Q: The target is human calsequestrin-2: LNFPTYDGKDRVVSLSEKNFKQVLKKYDLLCLYYHEPVSSDKVTQKQFQLKEIVLELVAQVLEHKAIGFVMVDAKKEAKLAKKLGFDEEGSLYILKGDRTIEFDGEFAADVLVEFLLDLIEDPVEIISSKLEVQAFERIEDYIKLIGFFKSEDSEYYKAFEEAAEHFQPYIKFFATFDKGVAKKLSLKMNEVDFYEPFMDEPIAIPNKPYTEEELVEFVKEHQRPTLRRLRPEEMFETWEDDLNGIHIVAFAEKSDPDGYEFLEILKQVARDNTDNPDLSILWIDPDDFPLLVAYWEKTFKIDLFRPQIGVVNVTDADSVWMEIPDDDDLPTAEELEDWIEDVLSGKIN

The starting binder is a nanobody: QVQLQESGGGLVQAGGSLRLSCTTSGFKFSRYAFSWFRQAPGEEREFVGAISWNSGSTDYADSVKGRFTISRDNAKNTFYLQMNSLKTEDTAVYYCAASKYRYFDYTPSEYDYWGQGTQVTVSS

Co-folded model of the target and the binder:
């Protein structure tokens, strides 16, 4: 990412009882860091200063956008924090309209800039051409939904748009009003298709037409795909979503030929095993997490820039990794399936 | 379209308990902070207590602290005031209120939406 040098201007506002109402009214989108009291301890002061610099850089990059950047000191402004419902010191809250999002991702400038830019976009992307259908079809590593509606004025489109706001920016919502596009995608009027990452076929959401609540419930029930990419903007929430105290973790660097090939094998394993509710493989591209590579290599005692698959215990971070020889031979889909079966049955832990 | 409606008021003896409910419609309940106020005859509306949008914090007037508890049930779009150890000075019309902002406050002028009120009478 090509970030400018921080110019030293203070753009992040300290909130207090005196100014918070004005600031909350001024911005439709507000990035709020609820920070621990700044102590005289050098380690804590340095950690705060690094996060403050990240926020100032994000504010600089986005200064031409109508986005507010603020801090709330947990001790100095305890009464304000109480009014706002903030109960976890060190958290970043994103306030969009009446929605409050607790940011549960990597506190990094590029991650926050992309997250905030995604939030200022419309929650539903409209598809009206064959090129846009092709672009939609190429998205394989996100959960995505697409619906066909009569117009933007349709009560069913409005319900769909409201459901999309609930999941923005994590889940991609698309709509078309064009009969030609709907025909290409095999969509009936008021029908919504749900796409799990890397699968050949979508699921038509049953019992159309839908309320907002029905759409939200369906998506919530289907949020753990068989193969999912770990993303910096939600990494801690994803880690909390384990199956039976473990994660099956696969490192595959997409930009490297061996990593690309290994990812293709993982996709095949996922397609062949999508009916197994006990399986969710967490794919990590180490290029997405440059600041964590050294920590993970030391913790797991592996080389992250080689194909790796392992099981990680969420309680103590103990891990076991499949032995993949140093030669150019990658495991076959069958070898991966056998290893996964041993993990799920408890032979490997 | 936004509506708040209190229920559960009535007559109770001193030392007794009563639970008020505030049922809401017309907005996304889980996104809002809510408060209870009360008004005795000839007096201004008085803050009783509040709960944040995420139930992460509550606050209470000193006169009711330790006796009253606010809770919310997002599945039912309803929030509650549990009143224990009632005193005759708790006699008032109780109002539920919501702000169109995600924070609570202590003054009635900060609130955009109000219920009709429910009478609570505490007899000696």
């Amino acid at each position: 990412l090509n970030f400018p040098t921080y110019d030293g201007k203070d753009r992040v506002v300290s909130l207090s009882e005196k100014n918070f109402k004005q600031v909350l009214k001024k911005y439709d989108l507000l990035c709020l860091y609820y920070h621990e009291p700044v102590s005289s301890d050098k380690v804590t002061q340095k950690q705060f200063q690094l996060k403050e610099i990240v926020l100032e850089l994000v504010a600089q990059v986005l200064e031409h956008k109508a986005i507010g950047f603020v801090m709330v000191d947990a001790k100095k402004e305890a009464k304000l924090a109480k009014k706002l419902g903030f109960d976890e010191e060190g958290s970043l809250y994103i306030l969009k309209g009446d929605r409050t999002i607790e940011f549960d991702g990597e506190f990094a400038a590029d991650v926050l800039v992309e997250f905030l830019l995604d939030l200022i976009e419309d929650p539903v992307e409209i598809i009206s051409s064959k090129l846009e259908v092709q672009a939609f079809e190429r998205i394989e590593d996100y959960i995505k939904l697409i619906g066909f509606f009569k117009s933007e004025d349709s009560e069913y489109y409005k319900a769909f748009e409201e459901a999309a706001e609930h999941f923005q920016p994590y889940i991609k919502f698309f709509a078309t009003f064009d009969k030609g596009v709907a025909k290409k995608l095999s969509l009936k009027m008021n029908e919504v298709d749900f796409y799990e990452p890397f699968m050949d076929e979508p699921i038509a959401i049953p019992n159309k037409p839908y309320t907002e609540e029905e759409l939200v419930e369906f998506v919530k029930e289907h949020q753990r795909p068989t193969l999912r990419r770990l993303r910096p903007e939600e990494m801690f929430e994803t880690w909390e979503d384990d199956l039976n105290g473990i994660h099956i973790v696969a490192f595959a660097e997409k930009s490297d030929p061996d990593g690309y090939e290994f990812l293709e094998i993982l996709k095949q394993v996922a397609r062949d095993n999508t009916d197994n509710p006990d399986l969710s493989i967490l794919w990590i591209d180490p290029d997405d997490f440059p600041l964590l590579v050294a920590y993970w290599e030391k913790t797991f005692k592996i080389d992250l820039f080689r194909p790796q698959i392992g099981v990680v215990n969420v309680t103590d971070a103990d891990s076991v990794w499949m032995e993949i020889p140093d030669d150019d031979d990658l495991p076959t889909a069958e070898e991966l399936e056998d290893w996964i079966e041993d993990v799920l049955s408890g032979k490997i832990n | 379209q936004v509506q708040l409606q209190e229920s559960g008021g009535g007559l109770v003896q001193a030392g007794g308990s009563l639970r008020l409910s505030c049922t809401t419609s017309g907005f996304k309940f889980s996104r809002y902070a809510f408060s209870w106020f009360r008004q005795a005859p000839g007096e201004e509306r008085e803050f009783v207590g509040a709960i944040s949008w995420n139930s992460g914090s509550t606050d209470y007037a000193d006169s009711v602290k330790g006796r009253f508890t606010i809770s919310r049930d997002n599945a039912k779009n309803t929030f509650y005031l549990q009143m224990n150890s009632l005193k005759t000075e708790d006699t008032a019309v109780y109002y539920c209120a919501a702000s169109k902002y995600r924070y609570f406050d202590y003054t009635p002028s900060e609130y955009d939406y109000w219920g009709q009120g429910t009478q609570v009478t505490v007899s000696s």

All structures and binding outcomes here are computed, not measured.

With each chain numbered sequentially, the first variant makes the binder mutations A33T, N54S and S55G. N54 hydrogen-bonds to the backbone of target G85, while A33 and S55 have no stable contacts. Is predicted binding enhanced?

A: No, diminished. The variant cannot be placed reliably on the target, so its contacts are unknown and no single mutation can be blamed. The starting design remains the current lead.

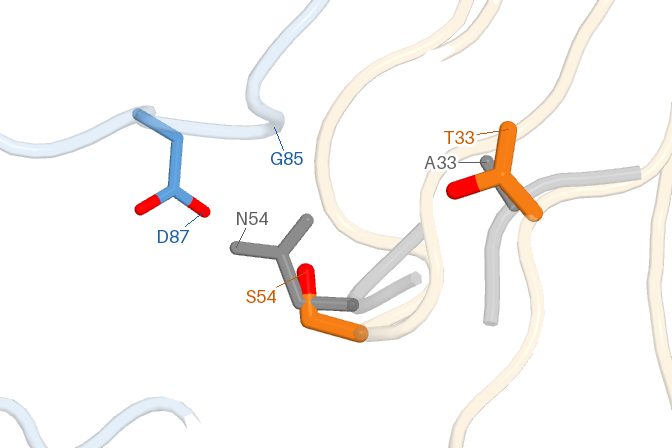
N54S and A33T with target G85 and D87, showing old side chains in gray, new ones in orange and target residues in blue. Each close-up shows one of several predicted models, with close polar atoms joined by dashes; the text counts only contacts that most of the models share.

Q: Next come T58Q, D59Y and Y103T. Binder T58 grazes target K82, D59 forms a salt bridge with it, and Y103 in CDR3 rests against target F20, K21, L24, K83 and L84. Does this variant gain or lose predicted affinity?

A: It loses a great deal of predicted affinity and has no dependable pose. Threonine probably cannot cover the hydrophobic patch that the tyrosine ring occupies, though losing the salt bridge may also matter.

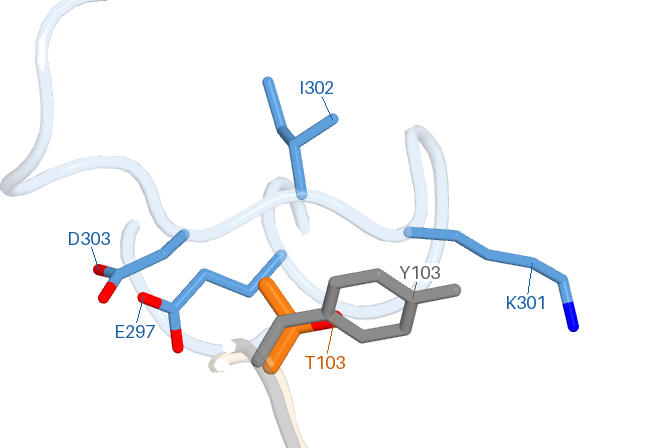
Y103T, with the old binder overlaid on the new pose and target E297, K301, I302 and D303 drawn.

Q: Evaluate N54S and S55G with K100P in CDR3. Of these binder residues, only N54 holds the target, at G85. Better binder, worse binder, or equivalent?

A: Probably a worse binder, by prediction. S54 only brushes target G85, and G55 and P100 make no lasting contact. The missing hydrogen bond, or proline constraining CDR3, could be responsible.

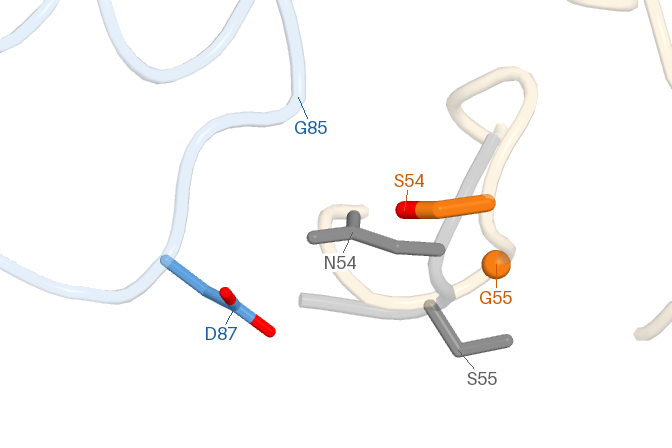
N54S and S55G with target G85 and D87.

Q: Now N54S and S55G come with A61E, at a framework position that does not engage the target. Is modelled binding enhanced?

A: Yes, slightly enhanced in the prediction, and this becomes the current lead. S54 keeps the hydrogen bond to target G85, while G55 and E61 add no contacts, leaving the gain unexplained. The shared pair is evidently tolerable here, which casts suspicion on A33T and K100P in the earlier variants.

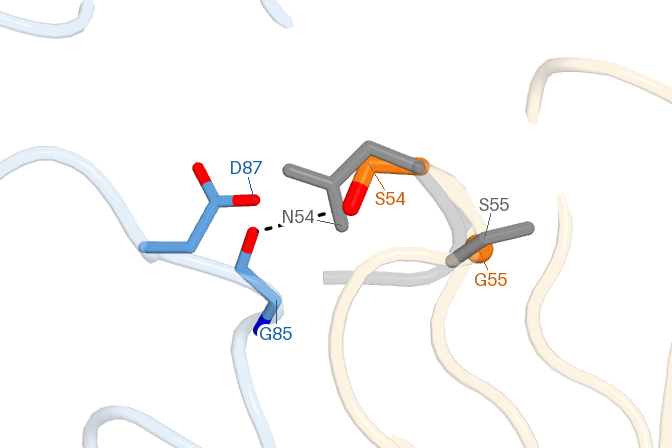
N54S and S55G alongside target G85 and D87.

Q: Consider K28R and E61A. Binder K28 in CDR1 lies against target E162 and forms a salt bridge with E212; E61 has no target partner. Is predicted affinity gained or lost?

A: Predicted affinity is lost, so the current lead stays. R28 pairs with target D98 and E165 instead, and binder S54 loses its hydrogen bond to target G85. The new pairing may shift the binder unfavorably, but the two mutations are not separated.

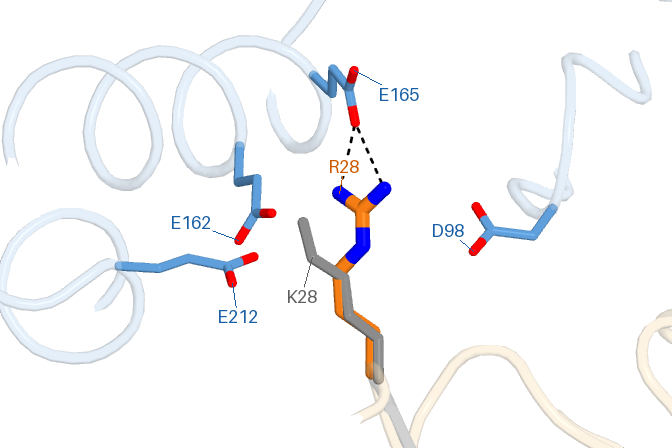
K28R with target D98, E162, E165 and E212.

Q: Evaluate W53S, S54A and G56Y in CDR2. W53 hydrogen-bonds to the backbone of target L84 and leans on target T100, S54 bonds to target G85, and G56 skims target D87. Better, worse, or equivalent?

A: A far worse binder in the prediction, with no trustworthy placement. Removing the indole ring and the hydroxyl at 54 plausibly sacrifices packing and both hydrogen bonds, and tyrosine in place of glycine may crowd the loop.

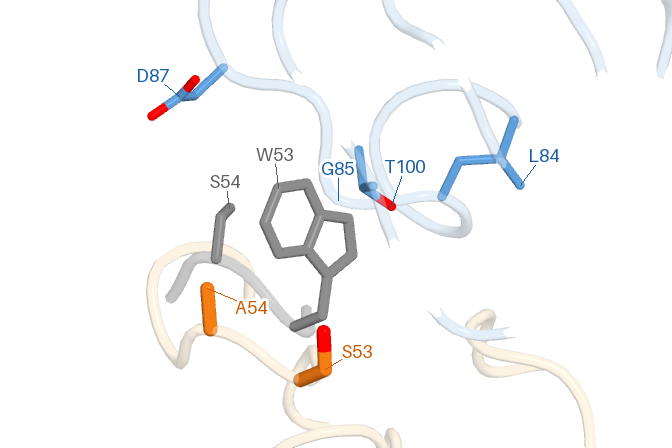
W53S and S54A with target L84, G85, D87 and T100.

Q: What about T58W and Y101Q? Binder T58 just reaches target K82, and Y101 rests on target K25. Is predicted binding enhanced?

A: No, essentially unaltered, and neither mutation is kept. W58 still only grazes K82, Q101 gives up K25, and binder R102 stops packing against target D98. Those lost contacts seem to contribute little.

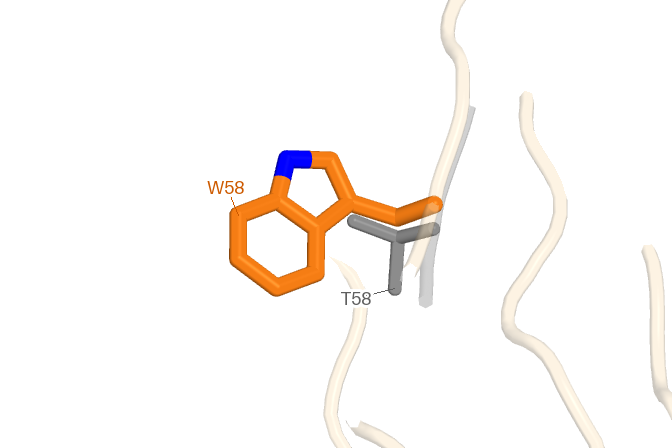
T58W, with no target residue near enough to draw.

Q: Another variant combines F29L in CDR1, E61A and A98R in CDR3. None of the old residues touches the target consistently. Does it gain or lose predicted affinity?

A: It gains a little predicted affinity and becomes the current lead. The new residues also lack stable contacts, but binder Y32 now hydrogen-bonds to target D98, suggesting an indirect adjustment of the loops.

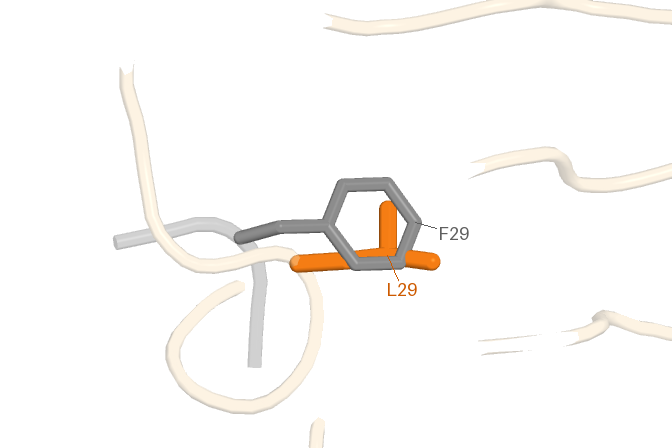
F29L, with no target residue within drawing range.

Q: Evaluate S30D and R98A, at two binder positions without steady target partners. Better, worse, or equivalent?

A: A slightly worse binder, as modelled, so it is set aside. Neither D30 nor A98 engages the target, and the contacts do not explain the decline.

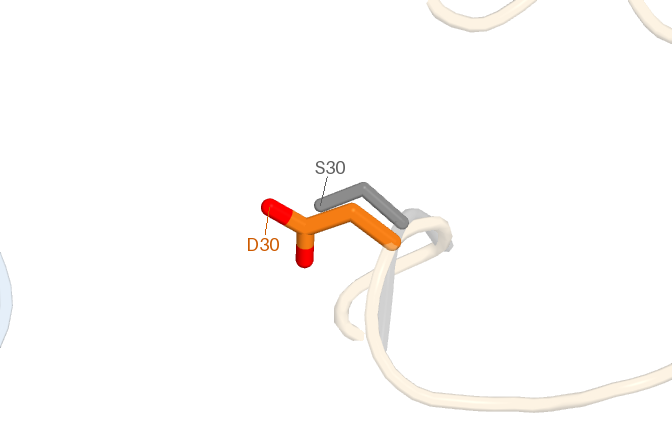
S30D, with no target residue close enough to show.

Q: Take K28R, S30D, R98K and K100T together. Among these binder residues, only K28 has a stable contact, its salt bridge to target E212. Is predicted binding enhanced?

A: Yes, predicted binding is enhanced, and all four mutations enter the current lead. R28 keeps the E212 bridge, the other three stay off the target, and binder Y32 now also packs against target D98. Loop positioning may be the reason. K28R and S30D each appear in an earlier, poorer variant, so their value may depend on the accompanying mutations.

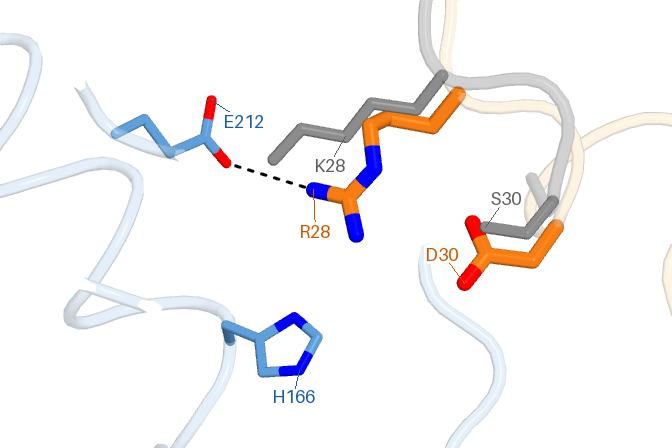
K28R and S30D with target H166 and E212.

Q: Binder T100 makes no lasting target contact. Does T100R alone gain or lose predicted affinity?

A: Neither; predicted affinity is conserved, and the current lead stands. R100 finds no partner. Elsewhere, binder R28 gains a hydrogen bond to target H166 and binder D59 a salt bridge to target K82, while packing against target G85 and K25 is lost. These shifts may offset one another.

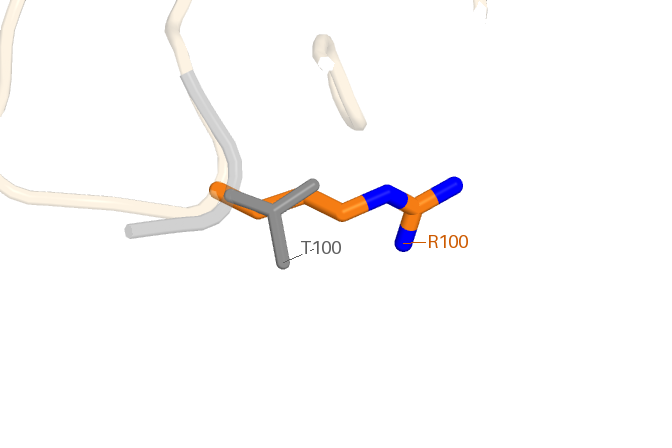
Binder T100R, with no target residue near enough to draw.

Q: Evaluate R31K. Binder R31 in CDR1 forms a salt bridge with target D98 and lies against both D98 and the similarly positive target R99. Better, worse, or equivalent?

A: Equivalent in the prediction, so R31 stays. K31 keeps the D98 bridge and avoids R99, but binder Y32 loses its packing on D98, and binder R28 nears a like charge, target K220. Either positive side chain appears to suit position 31.

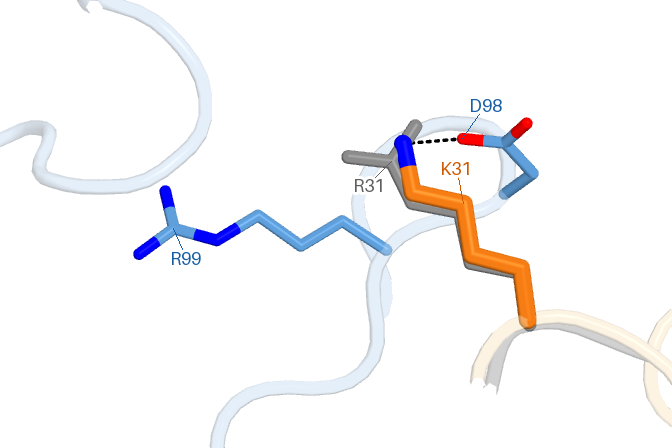
R31K with target D98 and R99.

Q: Next are R28K, S99N and T100R. Binder R28 pairs with target E212, while binder S99 and T100 have no stable contacts. Is modelled binding enhanced?

A: No, slightly diminished, and the current lead is unchanged. K28 retains the E212 bridge and binder D59 pairs with target K82, but binder D105 loses its packing against target K83. Since T100R alone is neutral, R28K, S99N or the combination is the likelier cause.

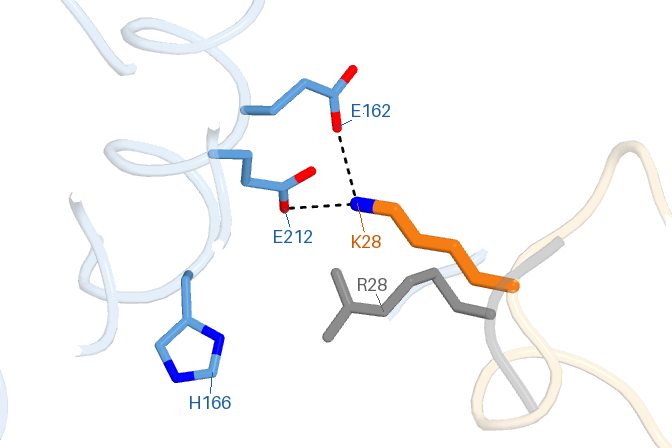
R28K with target E162, H166 and E212.

Q: Consider L29I and S57T. Binder L29 has no steady target partner, and S57 in CDR2 hydrogen-bonds to the backbone of target K82. Is predicted affinity gained or lost?

A: Neither; predicted affinity is conserved, and the variant is not adopted. T57 preserves the hydrogen bond, presumably through its hydroxyl, and adds packing against target K82, G85 and D87. Binder R28 gains a hydrogen bond to target H166, while binder Y101 loses target K25. The added contacts bring no evident net benefit.

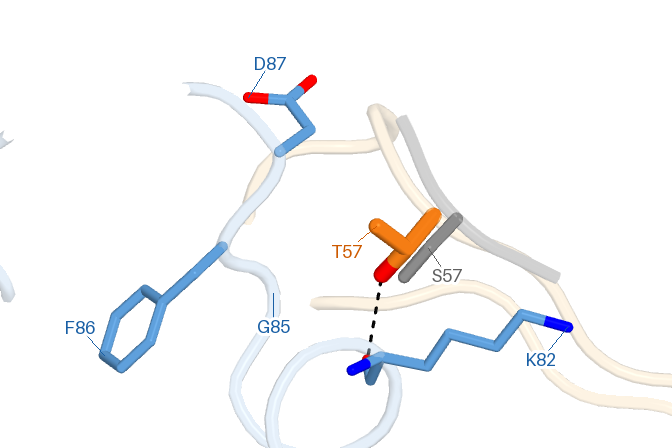
S57T with target K82, G85, F86 and D87.

Q: Which design comes out best overall?

A: The one carrying K28R, F29L, S30D, N54S, S55G, A98K and K100T relative to the start: QVQLQESGGGLVQAGGSLRLSCTTSGFRLDRYAFSWFRQAPGEEREFVGAISWSGGSTDYADSVKGRFTISRDNAKNTFYLQMNSLKTEDTAVYYCAKSTYRYFDYTPSEYDYWGQGTQVTVSS

It is predicted to bind far better than the starting nanobody, with moderate confidence in the modelled interface.

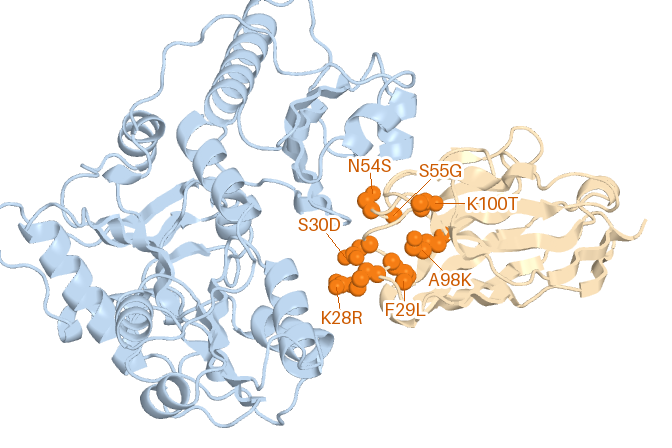
The whole final complex, with the target in pale blue, the binder in pale orange and side chains that differ from the start as orange spheres.

Q: What does this target want from a binder?

A: The predictions favor an aromatic core in CDR3, with Y103 on the target patch around F20, L24 and L84, and F104 and Y106 against target K83. Acidic binder residues complement the nearby target lysines: D105 pairs with K21 and K83, and E110 with K21. Binder R102 supplies hydrogen bonds to target G97, R99 and T100. Of these binder positions only 103 is varied, and not alone, so their importance is largely inferred from contacts.

In CDR2, the predictions favor tryptophan at 53 and small hydrogen-bonding side chains at 54 and 57, addressing the target backbone at L84, G85 and K82. In CDR1, they favor a positive residue at 28 reaching target E212, and arginine or lysine at 31 joining Y32 on target D98.

They argue against shrinking W53 or Y103, since each large loss includes one of those changes, and suggest caution with A33T and K100P. Extra bulk at binder positions 57, 58 or 100 shows no benefit. The predicted gains come from combinations that preserve the central contacts while changing residues mostly outside the interface.